Researcher: The target is a Knr4/Smi1-like domain-containing protein from Alphaproteobacteria.

Target sequence: MRNLAELNLNDRGKVVERAPPSPEVTSAFEREFKVSLPSEYLGLLMYSNGGHPELDSIAPMGRTDIAKRSVDHFFYLNEDREGPASLWAATKAWRSILSEKQIPIAADGGGNAFVLDMAATPPRVLACIHDEGFALVEMAPSFGEFIDHLEIDPDMI

Starting minibinder: MDNDEFEREIERQLRELRRPGRPAKEIREQYRDFIEEVNETIGFDKLTKEQRMMLRYFGREYERFLEKALR

Modelled complex:
Amino acid sequence: MRNLAELNLNDRGKVVERAPPSPEVTSAFEREFKVSLPSEYLGLLMYSNGGHPELDSIAPMGRTDIAKRSVDHFFYLNEDREGPASLWAATKAWRSILSEKQIPIAADGGGNAFVLDMAATPPRVLACIHDEGFALVEMAPSFGEFIDHLEIDPDMI
Amino acid sequence: MDNDEFEREIERQLRELRRPGRPAKEIREQYRDFIEEVNETIGFDKLTKEQRMMLRYFGREYERFLEKALR
């Protein structure tokens, strides 16, 4: 997985102030939703607990014939179970749509979610597209690959 | 302009952007006028890293509110 400092994760242009998730809250989340979060994803949360990556653009599986998608923000994991960017809240909100082995890990800003799919080994990243009947689009074969292929939006100043 | 002054200007622009009932034309004009002002007064190549990230956040909020106004 790339050097995470390259992402410039931020909250509305400022440094992310949230503490890393504690082992206790991580274990509580995993128990509640019966998942084992991959170490690379936990590594991102430990580095920066949520936030917008400035490298936010990714083509599904690197394909140039499919529209790129953008990451608006990663959800944060802490004791806040109800905040609009809480991983707890997002997981509950998406529960009726996603399988029990799928956890929403980021929002795209348009009502869609990026999803960590733990039915795969290693877990892969999908996008769930709400206005296409919650269709699942494979974005990357692992979380590490997803992070490695984030790039700057070429239309940005 | 220092980062605190820039943040206050971004916050002023966000408050204006978020006013209810704004037509898409006014939202587009606000964005264009503000982007032009930033380039004229500072220069895009002279923005600090933090200023650039704040401006990009405003750009994402602009897109979101423009899309709502067009529905």

Modeller: Every structure and outcome here reflects a computed view of the interface rather than a laboratory measurement.

Researcher: The first round makes Tyr57Phe/Arg64Pro in the binder's third helix. What happens?

Modeller: Predicted binding is greatly reduced. Tyr57 originally rests against target Arg12 and Arg64 grazes target Gly109, but the variant cannot be placed reliably. Proline may disrupt the helix, though losing the tyrosine hydroxyl could also matter. The starting design remains the template, the best so far.

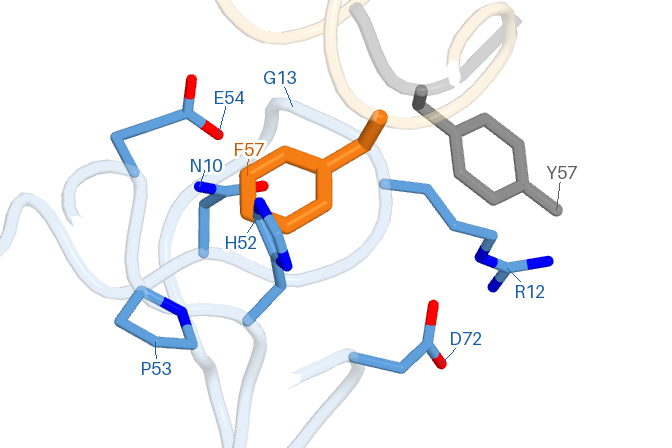
Tyr57Phe laid onto the earlier pose near target Arg12 and His52, with the old side chain gray, the new one orange and target residues blue. These views use one predicted model apiece and draw its polar contacts as dashes; some don't hold up in repeat predictions, and the text doesn't count them.

Researcher: What about Arg52Val, in the same helix?

Modeller: It is far inferior by the score. Binder Arg52 hydrogen-bonds to the backbone of Ile157, the target's last residue. Valine's short hydrocarbon side chain cannot do that, and the pose becomes uncertain.

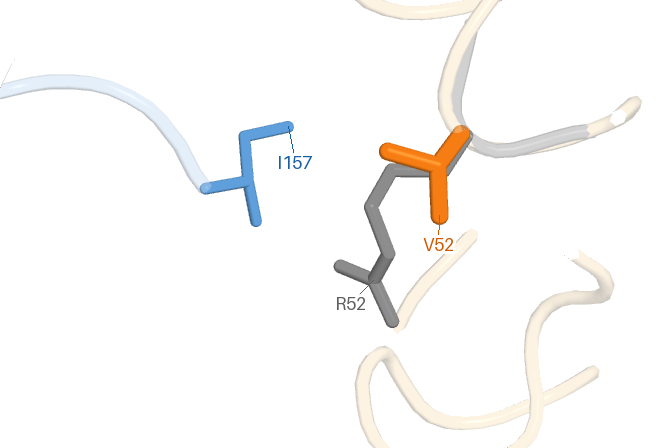
Arg52Val laid onto the earlier pose beside target Ile157.

Researcher: And Arg52Gln, which keeps a polar side chain?

Modeller: It is expected to reduce affinity sharply. No dependable pose emerges. Glutamine can donate hydrogen bonds, so the link to target Ile157 may need arginine's reach or charge.

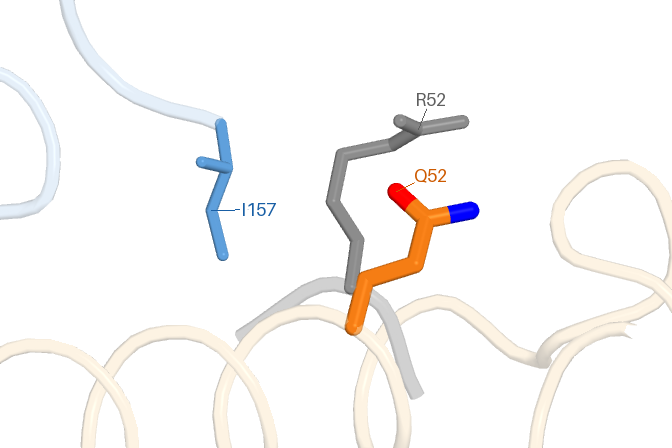
Arg52Gln beside target Ile157.

Researcher: How does Leu55Asp/Tyr57His, also in helix 3, fare?

Modeller: It is much less likely to bind, by the model. The template lays Leu55 against target Ile157 and Tyr57 against target Arg12, while the variant has no clear placement. A charge beside isoleucine or a smaller ring beside arginine could each be responsible.

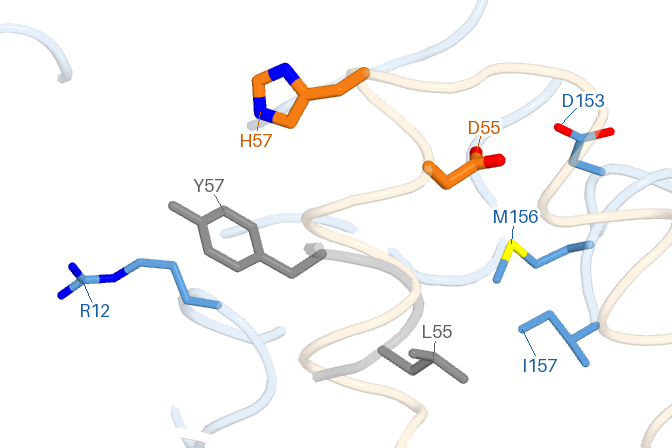
Leu55Asp/Tyr57His laid onto the earlier pose near target Arg12, Met156 and Ile157.

Researcher: What does Arg52Met do?

Modeller: Predicted binding is reduced, though less than with valine or glutamine. Methionine is long and flexible but cannot donate the hydrogen bond to target Ile157, which may explain the unsettled pose.

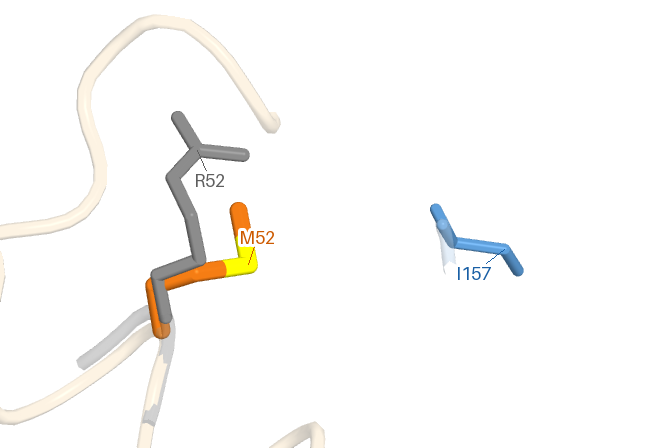
Arg52Met beside target Ile157.

Researcher: And Glu50Tyr, early in helix 3?

Modeller: It is expected to hurt badly. Glu50 only brushes target Gly13, yet the variant has no trustworthy pose. A bulky ring might crowd that target loop, but the faint original contact explains little.

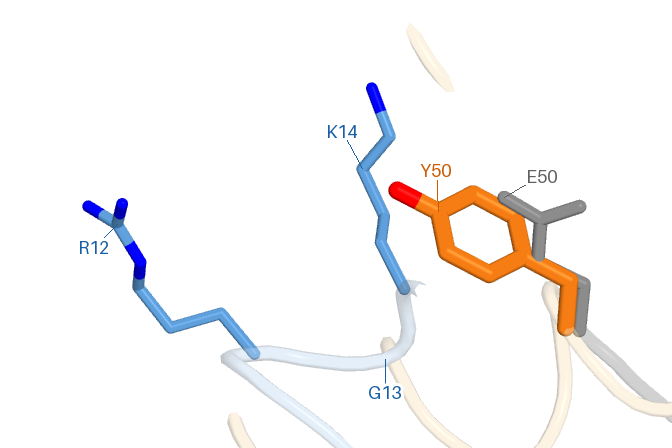
Glu50Tyr laid onto the earlier pose near target Arg12, Gly13 and Lys14.

Researcher: How does the binder take Arg52Asn?

Modeller: It is inferior by the score. Its placement is doubtful, and asparagine is probably too short to replace arginine's bond to target Ile157. Polar and nonpolar replacements both lose here, and all remove a positive charge.

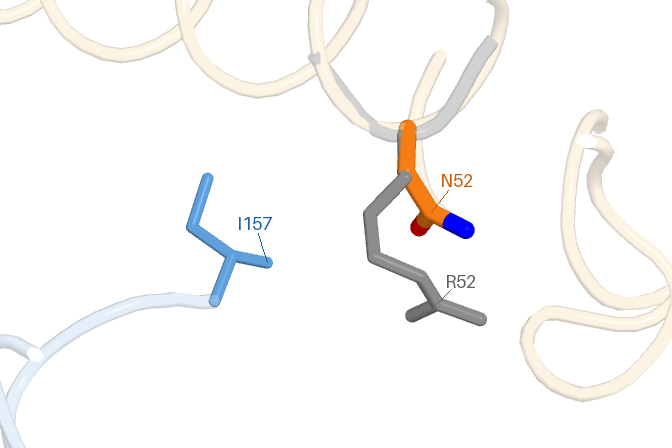
Arg52Asn beside target Ile157.

Researcher: What about Phe44Leu/Met53Leu, pairing a binder loop position with one in helix 3?

Modeller: Predicted binding is essentially unchanged, so the template stays. Leu44 gives up phenylalanine's contact with target Ile157, while Leu53 keeps methionine's contacts with target Asn10, Gly13 and Glu54. Binder Lys49 and Met54 lose their packing against target Asn8 and Gly13, respectively, with no evident net cost.

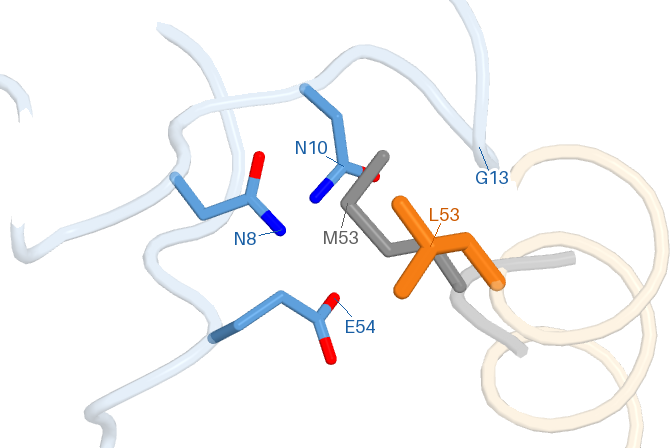
Met53Leu among target Asn8, Asn10, Gly13 and Glu54.

Researcher: And Glu50Tyr/Met54Arg, both in the binder's third helix?

Modeller: The pair is far inferior by the score. Both original residues touch target Gly13, Glu50 only lightly, and the variant finds no convincing pose. Glu50Tyr does similar damage alone, so I can say only that the arginine fails to rescue it.

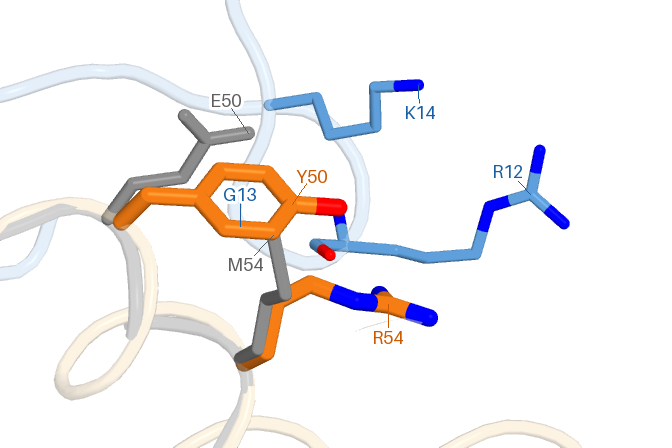
Glu50Tyr/Met54Arg laid onto the earlier pose near target Arg12, Gly13 and Lys14.

Researcher: What comes of Lys46Asn, in the binder loop before helix 3?

Modeller: Predicted binding is greatly improved, and this becomes the template. Neither residue touches the target consistently, so contacts do not explain the gain. Asparagine often suits turns and might steady the loop, but that is conjecture.

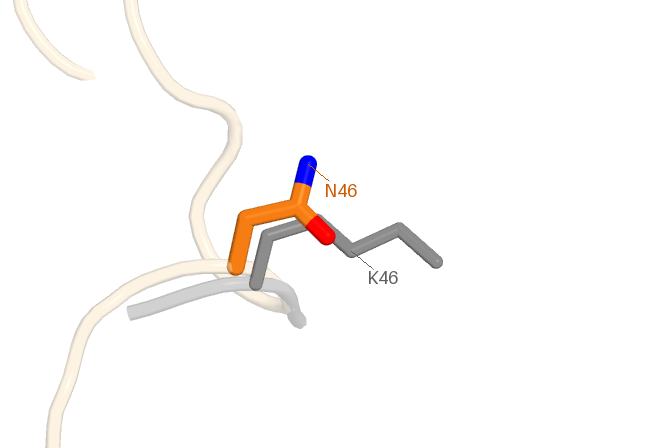
Lys46Asn, with no target residue close enough to draw.

Researcher: How about Arg64Lys, farther along helix 3?

Modeller: It is expected to enhance affinity, and joins Asn46 in the template. Where arginine only skims target Gly109, lysine settles against it and forms a salt bridge with Asp72 on a target strand. That charge pair plausibly outweighs the lost contact between binder Met54 and target Gly13.

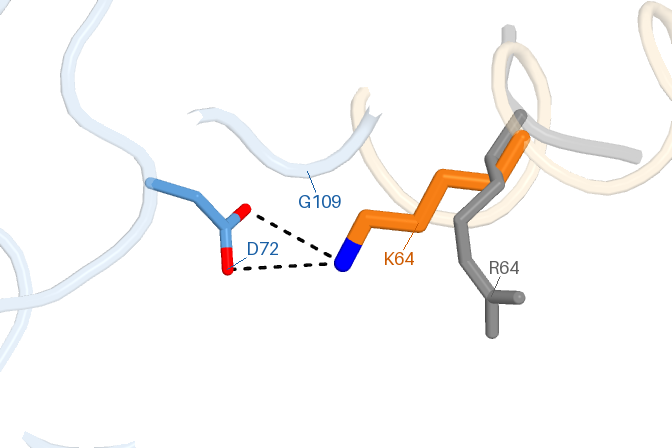
Arg64Lys beside target Asp72 and Gly109.

Researcher: What does Met53Leu do by itself on this template?

Modeller: It makes the design much less likely to bind, by the model. Branched leucine retains target Gly13 and Glu54 but loses Asn10, perhaps for lack of methionine's reach. Binder Phe44 also leaves target Ile157, and Lys49 loses its hydrogen bond to target Asn8. Binder Tyr57 gains a hydrogen bond to target Arg12 and Arg60 a salt bridge to target Glu54, but binder Arg18 approaches the like-charged Arg12. The earlier neutral pair suggests leucine's cost depends on the surrounding sequence.

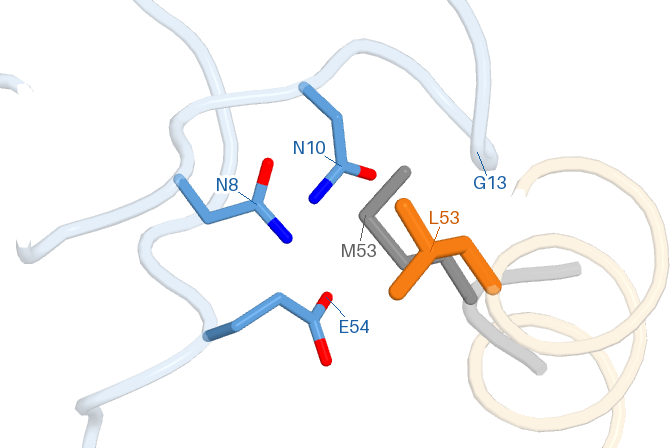
Met53Leu near target Asn8, Asn10, Gly13 and Glu54.

Researcher: And the binder replacement Lys64Met?

Modeller: It is expected to hurt substantially. The salt bridge to target Asp72 and the contact with target Gly109 both disappear. Methionine is similar in size but neutral, which suggests lysine's charge matters.

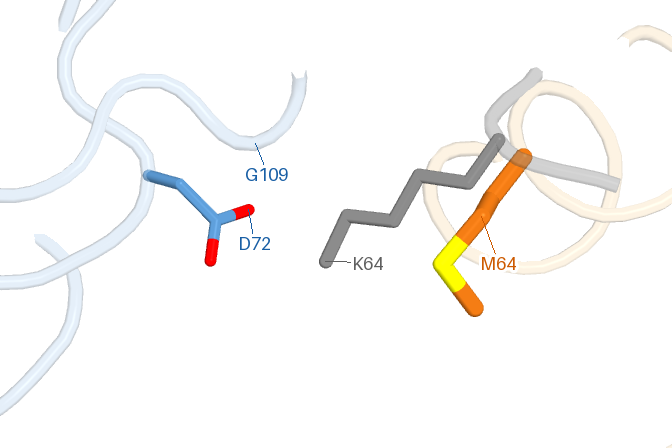
Lys64Met beside target Asp72 and Gly109.

Researcher: Lys49Arg/Glu50Asp preserves both charges early in helix 3. What is the result?

Modeller: Predicted binding is strongly reduced. Position 49 still hydrogen-bonds to target Asn8, position 50 still grazes target Gly13, and binder Met54 regains its contact with that glycine. These contacts neither explain the drop nor single out a replacement.

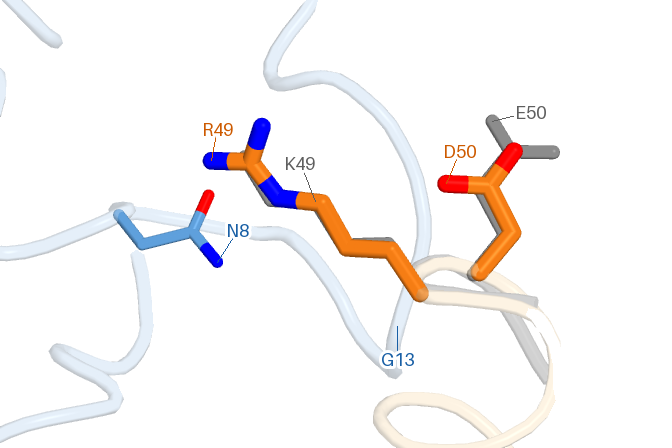
Lys49Arg/Glu50Asp near target Asn8 and Gly13.

Researcher: What about Phe44Leu/Glu50Gln, in the binder's loop and third helix?

Modeller: It is superior by the score, and both replacements enter the template. Leu44 again lets go of target Ile157, while Gln50 lightly touches target Lys14 as well as Gly13. A neutral amide of glutamate's length may suit that loop, but neither replacement appears alone, so the credit cannot be assigned.

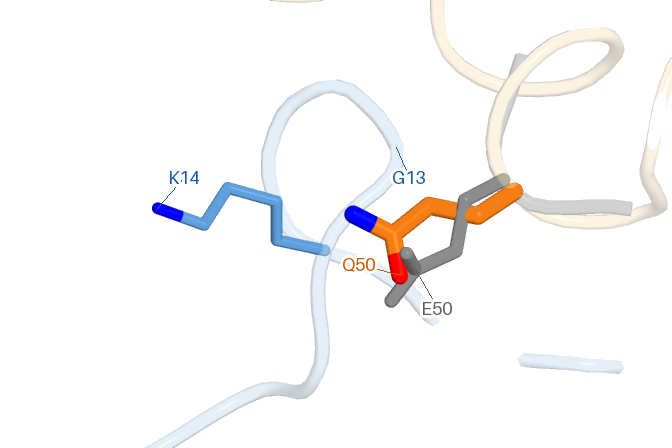
Glu50Gln beside target Gly13 and Lys14.

Researcher: And Arg28Glu, a charge reversal in the binder's second helix?

Modeller: Predicted binding is about the same, and the template keeps Arg28. Neither side chain has a lasting contact with the target, which probably explains the indifference.

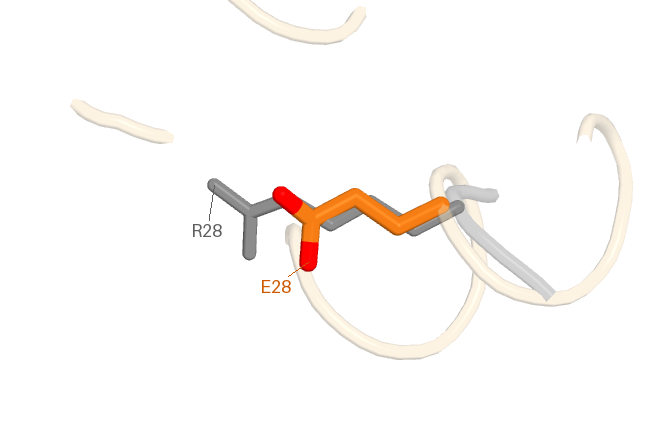
Arg28Glu, with no target residue near enough to show.

Researcher: How does Met53Leu/Arg56His, in helix 3, compare?

Modeller: It is expected to reduce affinity greatly. Leu53 again loses target Asn10. His56 keeps arginine's contact with target Met156 and its hydrogen bond to the Ile157 backbone, but the salt bridge to target Glu54 becomes a hydrogen bond. Binder positions 55 and 56 both stop packing against Ile157. Lost charge and reach may contribute, although Met53Leu could account for the fall alone.

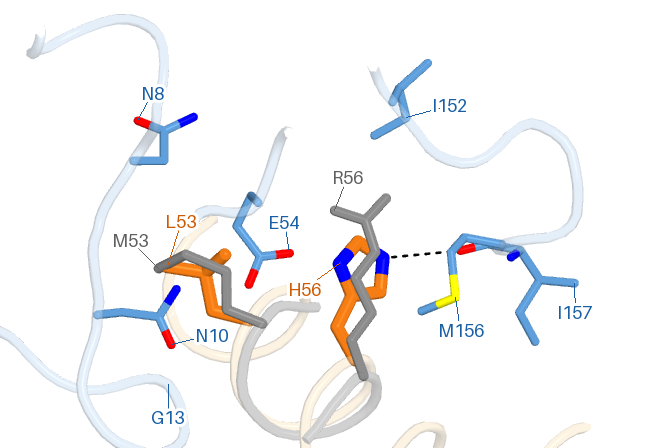
Met53Leu/Arg56His near target Asn10, Glu54, Met156 and Ile157.

Researcher: What does Arg60Asn do, one helical turn along?

Modeller: It is far inferior by the score. Binder Arg60 lies against target His52, hydrogen-bonds to it and forms a salt bridge with target Asp72. Short, neutral asparagine probably cannot serve both partners, and the pose becomes unreliable.

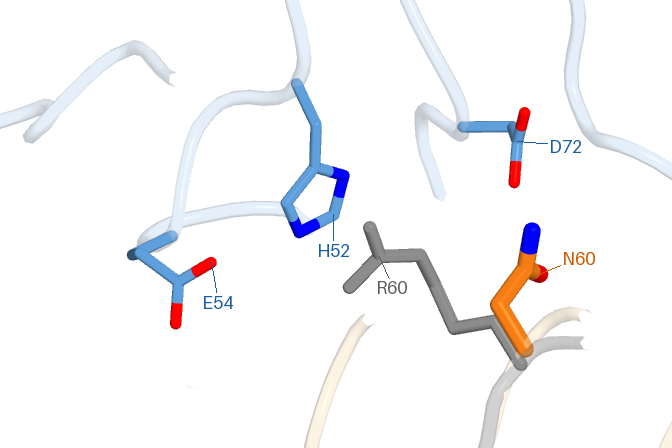
Arg60Asn laid onto the earlier pose near target His52, Glu54 and Asp72.

Researcher: Which design is best overall?

Modeller: The template carrying Phe44Leu/Lys46Asn/Glu50Gln/Arg64Lys. Its predicted binding is greatly improved over the start, and its interface is modelled with confidence.

Final sequence: MDNDEFEREIERQLRELRRPGRPAKEIREQYRDFIEEVNETIGLDNLTKQQRMMLRYFGREYEKFLEKALR

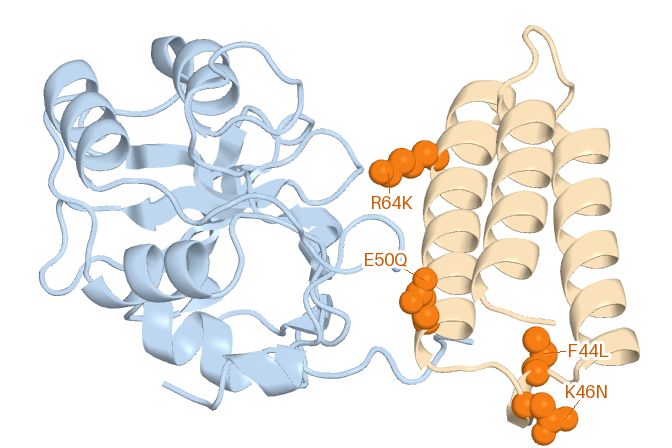
The final complex, with the target pale blue, the binder pale orange and side chains that differ from the start as orange spheres.

Researcher: What does this target want from a binder?

Modeller: The predictions favor a helix presenting long, positive side chains to the target's acidic residues. Binder Arg56 pairs with target Glu54 and holds the target's tail at Met156 and Ile157. Binder Arg60 and Lys64 share target Asp72 while touching target His52 and Gly109, respectively.

Around those charges, they favor flexible Met53 against target Asn10, Gly13 and Glu54, hydrophobic Leu55 against target Ile157, and aromatic Tyr57 against target Arg12. Binder Lys49 hydrogen-bonds to target Asn8, and Glu7 in helix 1 pairs with target Lys14. They also favor binder Asn46, and Leu44 together with Gln50, despite little or no direct contact.

The predictions argue for keeping binder Arg52, since every replacement tried is inferior, although in the final model it is Arg56 that bonds to the target's Ile157 backbone. They disfavor removing the charge at binder position 60 or 64, tyrosine at 50 and, in most settings tried, leucine at 53. Proline at 64, aspartate at 55 and histidine at 56 look risky, as does Lys49Arg/Glu50Asp, but that evidence comes only from paired replacements.